The target is a lipocalin-like domain from an Acidobacteriota bacterium, possibly one part of a longer protein. Lipocalins are typically β-barrels, and many carry small hydrophobic molecules. The binder is a 76-residue helical miniprotein. The structures and binding effects described here were all computed, not measured, so whether any of these designs truly binds is unknown.

Target sequence: MDDYSGMYAFIRDGEFLQLTIEEAGRVTGFISRYGDLESDRGVFLDQFFKQGKLEGNKLTFTTDTVHSVWYEFKGSVDRGQGKDRTEEDYYVIRGTLTENTIDANKKTSARTRQVAFKSFPLDAALPKTSN

Starting binder sequence: NPPKVTPEEIEEILEEHMQYVEEVAKLPDKEEKIEEIKQKFGELFEKIKELPPEKSKQYSLLFKYKKAFAVIKLYQ

Modelled complex:
Amino acid sequence: MDDYSGMYAFIRDGEFLQLTIEEAGRVTGFISRYGDLESDRGVFLDQFFKQGKLEGNKLTFTTDTVHSVWYEFKGSVDRGQGKDRTEEDYYVIRGTLTENTIDANKKTSARTRQVAFKSFPLDAALPKTSN
Amino acid sequence: NPPKVTPEEIEEILEEHMQYVEEVAKLPDKEEKIEEIKQKFGELFEKIKELPPEKSKQYSLLFKYKKAFAVIKLYQ
């Protein structure tokens, strides 16, 4: 049985998505992203899943709102090009990501993009220090 | 300009920071300290980006795993 729990790349360098597959297909996790405001410069924003669900390989989630932004995702998790779990891209999350931004007048605008978030294992994170 | 910190210093700072995360995670009223923790992670990532490209890549991945553990630990 596949376990899709783990770490995935997000959009920008340094950003990531963490998932945990829980009982009954509930998915918990968060997105660690940069903000776009001057006040957010140099700081990661952590946006937890408000809802997350896995049905077969179909993944959906929404996040809480942090600094006026929240995300909605609909897509799937599949095997990627990695040969085994010690390689990057063993799993990939593919689908539609909607970024909802709330302006000062409480008006929401949405930007939708197609994404492919590749998994990365702890082994890839370890320093290569065999010296 | 040479980097402000070495890879070894980054590992030490991360380890010390993770120990602080463990202590804060035990507290009942920790929101202000969580913000301090997040600020420190941001500062540390900026230092990691100053490393030579090969080391910066290695330590960025390590950073992401450590940060993810910290966030999960703090919100358990």

The site on the target combined a strand surface with neighboring loops. The strands offered Met7, Phe16, Phe30, Phe44 and Phe48, a largely aromatic face interrupted by the polar residues Ser32, Tyr34 and Asp46. Around it lay the loop residues Asp13 to Glu15, Gly42 and Val43, Glu88, and a stretch from Phe120 to Lys128 rich in nonpolar side chains.

The starting binder met this surface mainly with its third helix. Binder Leu61, Tyr65, Ala68 and Val71 lay against nonpolar target residues, while binder Lys67 formed a salt bridge with target Asp46 and a hydrogen bond with target Ser32. From the second helix, binder Phe45 packed against target Gly14, Tyr34 and Phe44.

The first mutant carried three mutations in helix 3: Lys64Arg, Tyr65Leu and Ala68Glu. Computed binding went down sharply, and the starting design remained the parent. In the parent, Lys64 lay against target Gly14, Phe16 and Phe120; Tyr65 covered Met7 and the 120–122 loop, with hydrogen bonds to the backbone of Phe120 and Leu122; Ala68 sat among Met7, Phe16 and Phe30. No dependable placement was predicted for the mutant, so its new contacts cannot be described. A charged glutamate facing that nonpolar trio probably suited it poorly, but the three mutations were never separated.

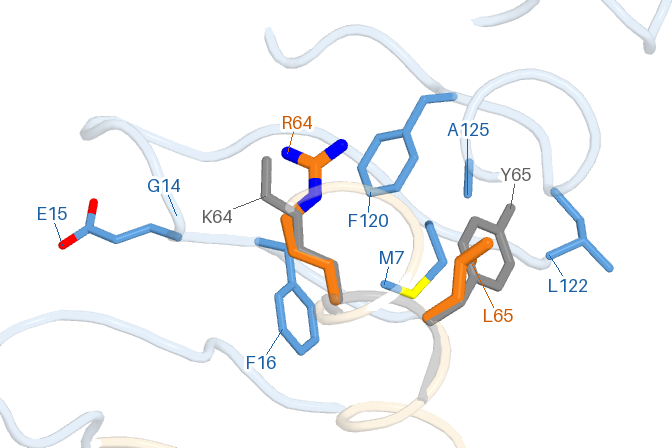
Lys64Arg and Tyr65Leu on the binder, with the old side chains in gray, the new ones in orange, and target residues including Gly14, Phe16, Phe120 and Leu122 in blue. Here and below, any dashes link polar atoms that lie close in one sampled model; some don't hold up in repeat predictions, and the text doesn't count them.

The next mutant changed one helix 3 residue, Phe63Met. It brought a large predicted loss, and the parent was kept. Phe63 had packed against target Phe44, and again the mutant gave no reliable pose from which to read a replacement contact. Methionine is also nonpolar, so the likely difference is the loss of an aromatic ring facing an aromatic partner.

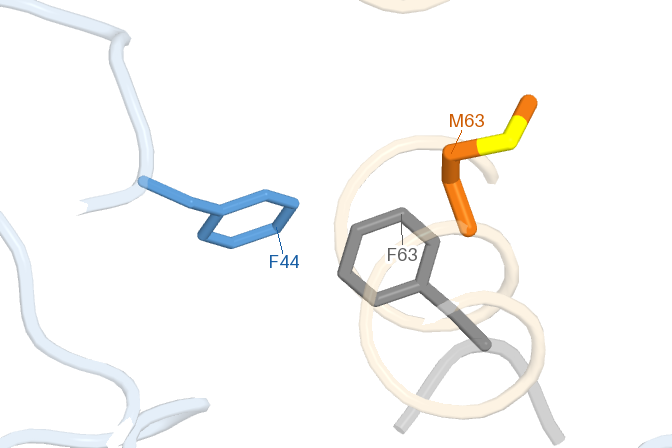
Phe63Met on the binder, beside target Phe44.

Tyr75Trp altered a residue near the end of helix 3. Predicted binding was stronger, and Trp75 was carried into the new parent. Both side chains packed on target Phe48, so the contacts themselves do not explain the gain. Tryptophan's larger aromatic surface may have covered that residue more fully.

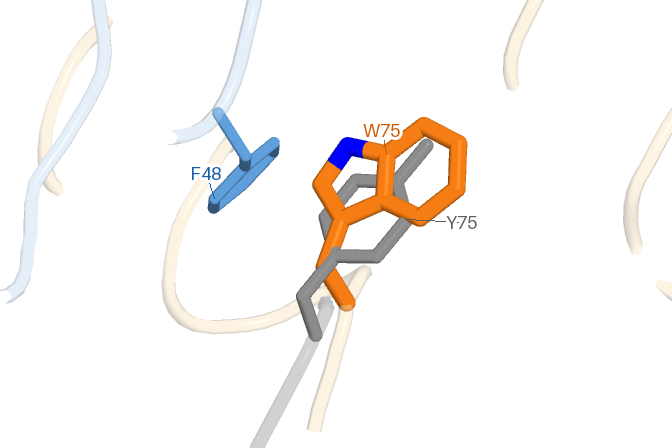
Tyr75Trp on the binder, beside target Phe48.

Three mutations came together in the following mutant: Gly42Ala in helix 2, and Lys64Tyr and Trp75Tyr in helix 3. Computed binding went up, and all three were carried forward, which returned position 75 to its original tyrosine. Binder Gly42 had hardly met the target, whereas Ala42 packed on target Phe44. Tyr64 kept the lysine's contacts with Gly14, Phe16 and Phe120 and added a hydrogen bond to the backbone of Gly14. Tyr75 still lay on Phe48. Elsewhere, binder Gln58 gained contact with Pro127, and Ile72 with Phe30. An aromatic residue with a hydroxyl plausibly suited the mixed surroundings of position 64, but the gain belongs to the set.

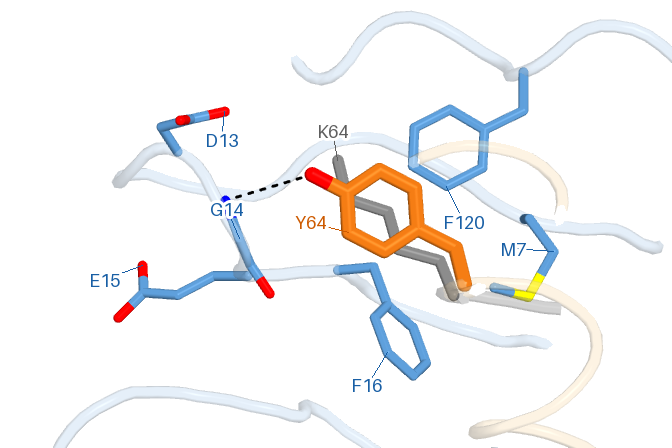
Lys64Tyr on the binder, near target Gly14, Phe16 and Phe120.

Leu61Arg, Val71His and Ile72Gly, all in helix 3, made up the next mutant. The predicted effect was strongly negative, and none was kept. Leu61 had packed on target Phe120, Pro121 and Leu126; Arg61 exchanged them for a salt bridge with Glu88. His71 retained valine's contacts with Phe30, Asp46 and Phe48 and gained a hydrogen bond to Asp46, while Gly72 lost the isoleucine's contact with Phe30. Binder Tyr65 even picked up hydrogen bonds to the backbone of Phe120 and Leu122. These polar gains evidently did not compensate, perhaps because nonpolar cover was lost at positions 61 and 72, though no single mutation can be blamed.

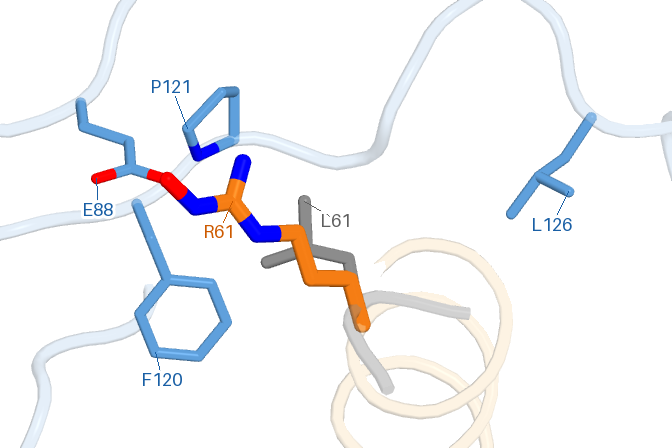
Leu61Arg on the binder, with target Glu88, Phe120, Pro121 and Leu126.

Another triple mutant joined Glu46Pro in helix 2 to Tyr59Arg and Ala68Leu in helix 3. Predicted binding was far weaker, and the parent stood. The binder settled in a different pose. Pro46 lost the slight contact Glu46 had made with target Tyr34, and Arg59 only grazed Phe48. Leu68 kept Met7 and met Ala125, but no longer touched Phe16 or Phe30. The extra bulk at position 68 may have helped to displace the helix, though the other two mutations could equally have contributed.

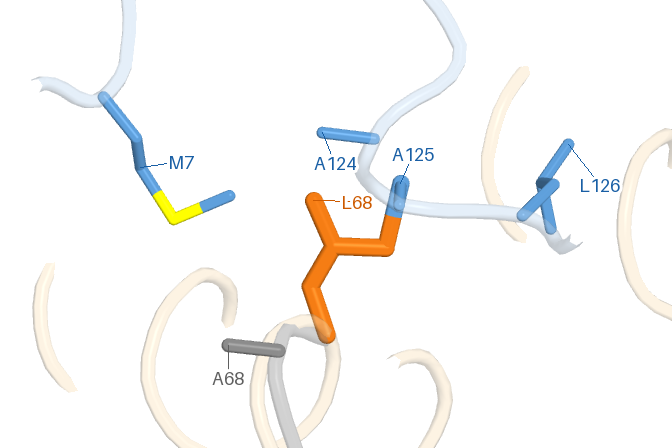
Ala68Leu on the binder, near target Met7, Ala124, Ala125 and Leu126.

Tyr65His tested a single position in helix 3. Computed binding went down, and Tyr65 was retained. The tyrosine had packed on target Met7, Phe120, Asp123 and Leu126 while hydrogen-bonding to the backbone of Pro121. Histidine preserved that hydrogen bond and the contact with Met7, but otherwise reached only Ala124. A smaller, more polar ring probably gave this largely nonpolar pocket less cover.

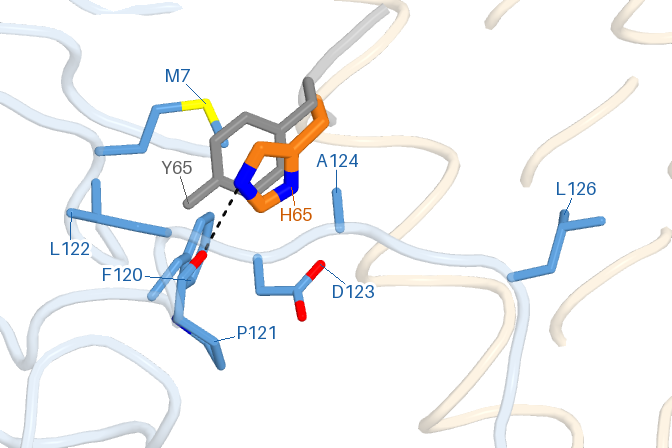
Tyr65His on the binder, with target Met7, Phe120, Pro121 and Leu126 among the residues drawn.

In helix 2, Lys38Asn replaced a long charged side chain with a short neutral one. The result was a predicted gain, and Asn38 joined the parent. Lys38 had made only marginal contact with target Phe44 and Asp46. Asn38 packed on Phe44, hydrogen-bonded to its backbone, and formed another hydrogen bond with Asp46. Nearby, binder Phe41 now packed on Phe44 and Tyr75 on Asp46, although Tyr65 gave up its contact with Phe120. A compact polar side chain seems well matched to a spot offering both backbone and carboxylate partners.

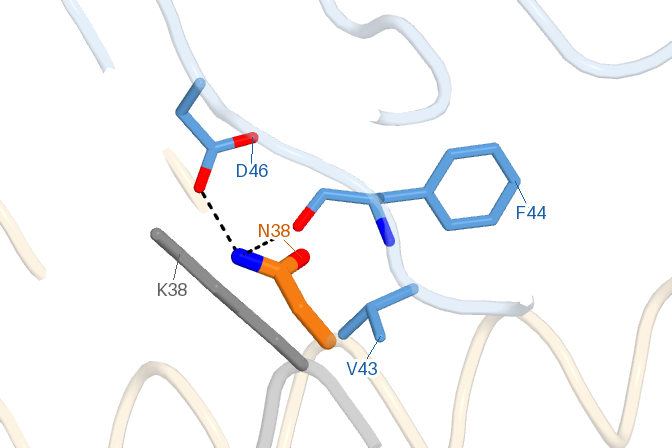
Lys38Asn on the binder, beside target Val43, Phe44 and Asp46.

Helix 2 was altered at three places in the next mutant: Gln39Ser, Phe45Gly and Glu46Lys. A large predicted loss followed, and the parent was unchanged. Gln39's contact with target Val43 disappeared, as did Phe45's packing on Asp13 and Gly14 and Glu46's faint touch on Tyr34. Binder Lys49 gained a salt bridge with Asp13, while Tyr75 lost Asp46. Removing the whole aromatic side chain at position 45 is a likely contributor, but the mutations were tested only together.

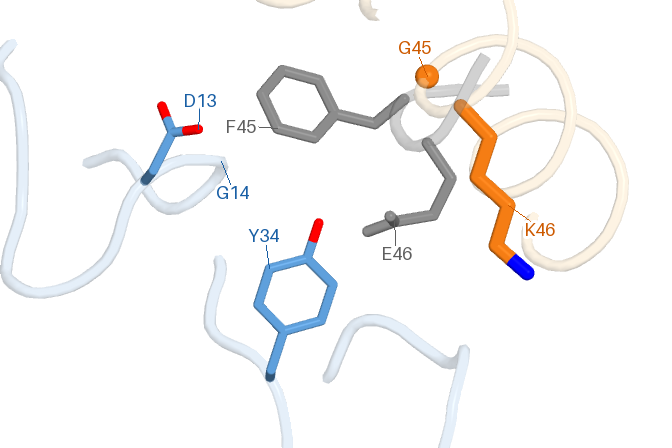
Phe45Gly and Glu46Lys on the binder, near target Asp13, Gly14 and Tyr34.

Ala42Val then enlarged a small helix 2 side chain. Computed binding was essentially unchanged, and Ala42 stayed. Alanine had packed on target Phe44 alone; valine also reached Tyr34, Gly42 and Val43 of the target. Why these additional contacts brought no predicted benefit is not apparent from the interface.

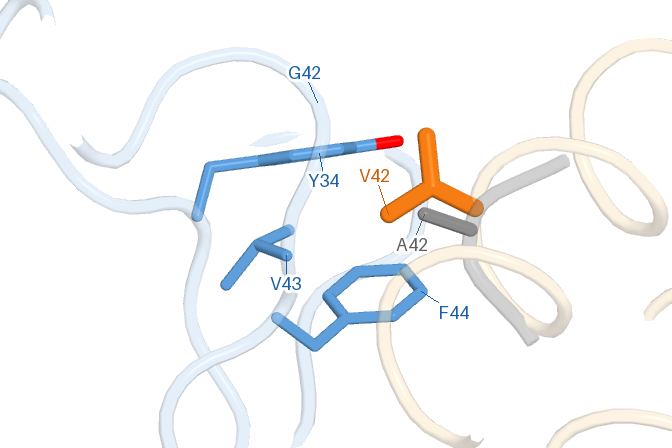
Ala42Val on the binder, with target Tyr34, Gly42, Val43 and Phe44.

Phe63Tyr revisited the position facing target Phe44, this time keeping the ring. Predicted binding was weaker, and Phe63 was retained. Tyr63 still packed on Phe44, but binder Lys67 lost its own contact with that residue. The added hydroxyl may be unwelcome here, which would mean the position favors a ring that is both aromatic and nonpolar.

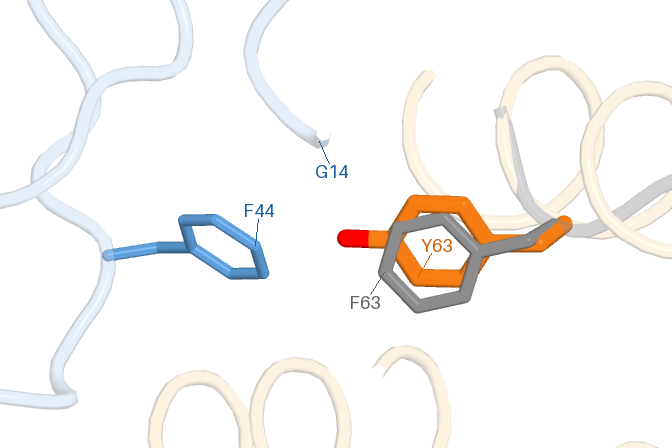
Phe63Tyr on the binder, near target Gly14 and Phe44.

Asn38Val returned to helix 2 with a nonpolar side chain of similar size. The predicted effect was strongly negative, so Asn38 was kept. Asparagine had supplied hydrogen bonds to Asp46 and to the backbone of Phe44, along with packing on Phe44. Valine's side chain can form no such hydrogen bonds, which probably matters, although the lack of a trustworthy pose leaves its actual contacts unknown.

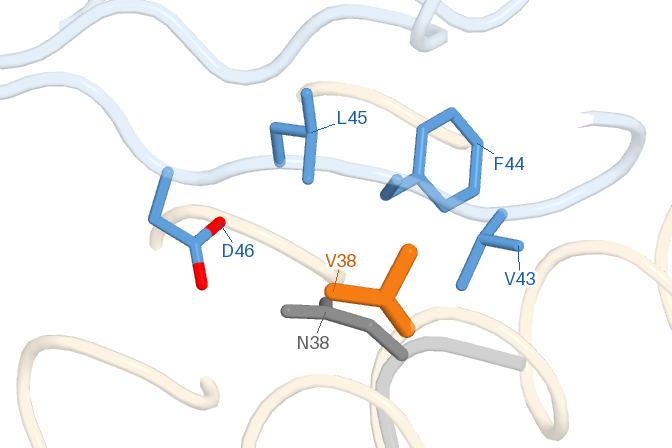
Asn38Val on the binder, beside target Val43, Phe44, Leu45 and Asp46.

The next mutant combined Phe45Lys in helix 2 with Lys67Ile and Ile72Leu in helix 3. Computed binding fell steeply, and no mutation was adopted. In the parent, Phe45 packed on target Asp13 and Gly14; Lys67 touched Phe16 and Phe44, hydrogen-bonded to Ser32 and bridged to Asp46; Ile72 only brushed Phe30. The mutant's pose was too uncertain to show what replaced them. Isoleucine cannot pair with Asp46's charge, a plausible part of the loss, but the mutations were not isolated.

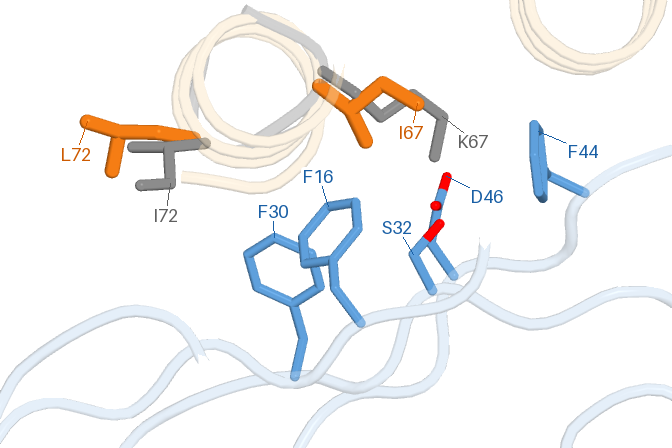
Lys67Ile and Ile72Leu on the binder, with target Phe16, Phe30, Ser32, Phe44 and Asp46.

Leu62His changed a helix 3 residue beside the target's nonpolar loop. Predicted binding held level, and Leu62 remained. Leucine had packed on target Leu126 and Pro127, and histidine kept only Leu126. The lost contact apparently carried little weight.

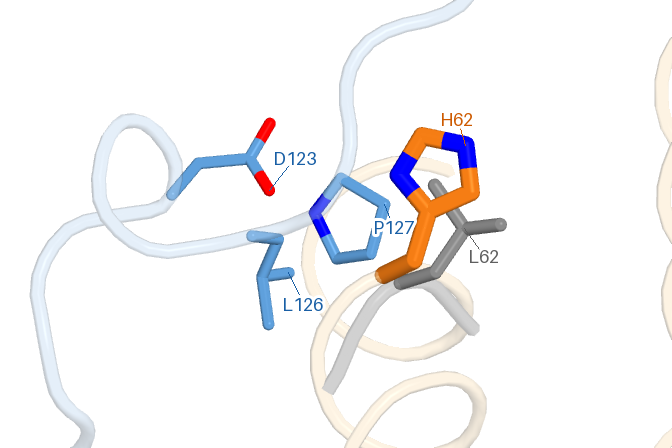
Leu62His on the binder, near target Asp123, Leu126 and Pro127.

Leu62Lys placed a charged side chain at the same position. Again there was no real change in computed binding, and the parent stayed as it was. Lys62 made no lasting contact with the target, but binder Tyr65 gained a hydrogen bond to the backbone of Asp123 and packing on Pro127, which Ala68 also touched. Those gains may have offset the loss.

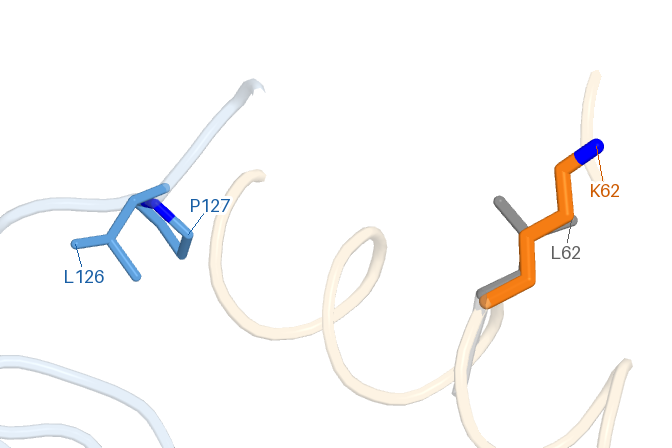
Leu62Lys on the binder, near target Leu126 and Pro127.

Tyr75Glu exchanged the aromatic residue late in helix 3 for an acidic one. The predicted effect was neutral, and Tyr75 was kept. Tyrosine had packed on target Asp46 and Phe48; glutamate retained only Phe48. Like charges would be expected to make Asp46 a poor neighbor for glutamate, yet no penalty appeared, and the contacts do not say why.

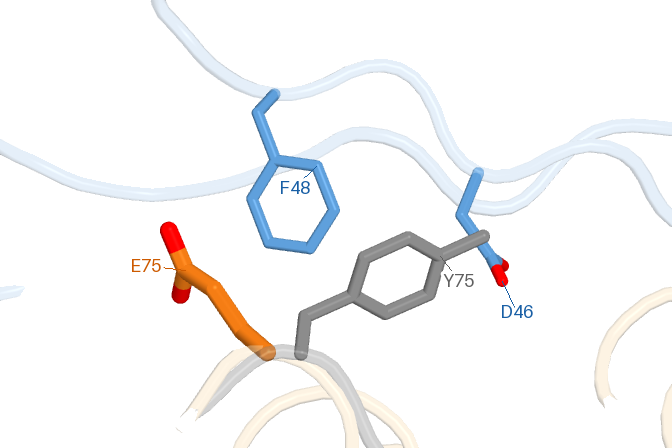
Tyr75Glu on the binder, beside target Asp46 and Phe48.

Glu35Lys and Asn38Lys in helix 2 were joined by Gln58Phe in helix 3. Predicted binding was much weaker, and all three were dropped. Lys35 lost a faint contact with target Val43. Lys38 formed a salt bridge with Asp46 but gave up asparagine's packing on Phe44 and the hydrogen bond to its backbone. Phe58 packed on Leu126 as well as Pro127. Tyr65 regained Phe120 and Ala68 met Phe30, whereas Phe41 lost Phe44, Phe45 lost Asp13 and Tyr75 lost Asp46. One salt bridge may not have replaced asparagine's combined contacts, but the shares of the three mutations are unknown.

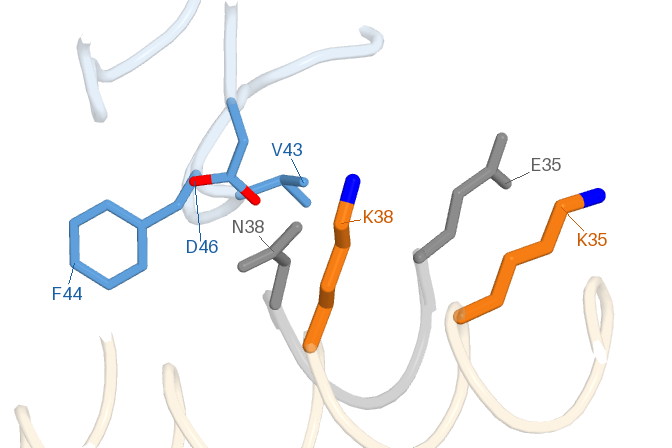
Glu35Lys and Asn38Lys on the binder, with target Val43, Phe44 and Asp46.

Phe41Ala trimmed a large helix 2 side chain to a small one. Computed binding barely moved, and Phe41 was retained. Both residues packed on target Phe44, suggesting that the full ring added little there.

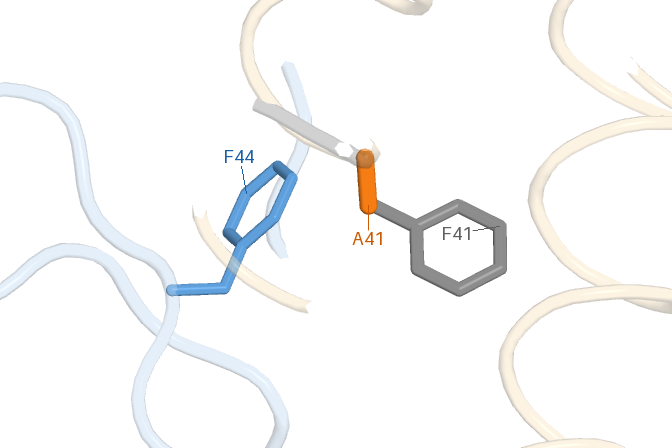
Phe41Ala on the binder, beside target Phe44.

The best design was therefore the parent that had stood since Lys38Asn. It differed from the starting binder by Lys38Asn, Gly42Ala and Lys64Tyr, with the original Tyr75 in place, and its predicted binding was far stronger than the starting design's.

Final binder sequence: NPPKVTPEEIEEILEEHMQYVEEVAKLPDKEEKIEEINQKFAELFEKIKELPPEKSKQYSLLFYYKKAFAVIKLYQ

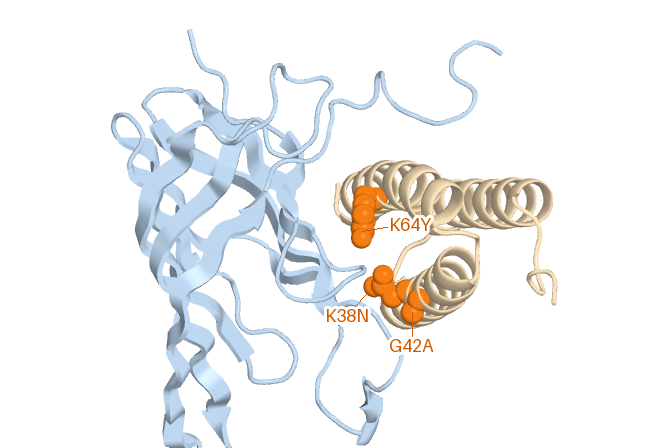
The whole final complex, with the target in pale blue, the binder in pale orange, and the side chains that differ from the start, at positions 38, 42 and 64, as orange spheres.

What the predictions favor for this target is a helix that lays nonpolar and aromatic side chains across its strands and the 120–127 loop, with a few polar groups placed precisely. The clearest evidence comes from mutations tested alone. Binder position 38 favored asparagine, which meets both Asp46 and the backbone of Phe44; valine was much worse, and lysine was worse at the outset and again within a failed set. Position 63 favored phenylalanine over methionine or tyrosine, and position 65 favored tyrosine over histidine.

Other lessons are less certain because the mutations came in groups. Tyrosine at 64 arrived with a predicted gain. Leucine at 61, phenylalanine at 45, lysine at 67 and alanine at 68 are best kept, since every set that replaced them was predicted to do far worse. Those sets put charge at 61, 45 or 68, removed it at 67, or added bulk at 68, all changes to treat with caution. Positions 41, 42, 62 and 75 appeared more forgiving: alanine at 41, valine at 42, histidine or lysine at 62, and glutamate at 75 each left the prediction about level, although tryptophan at 75 had helped in the earlier background. Above all, a new salt bridge or extra contact should not be assumed to repay the loss of a well-fitted side chain.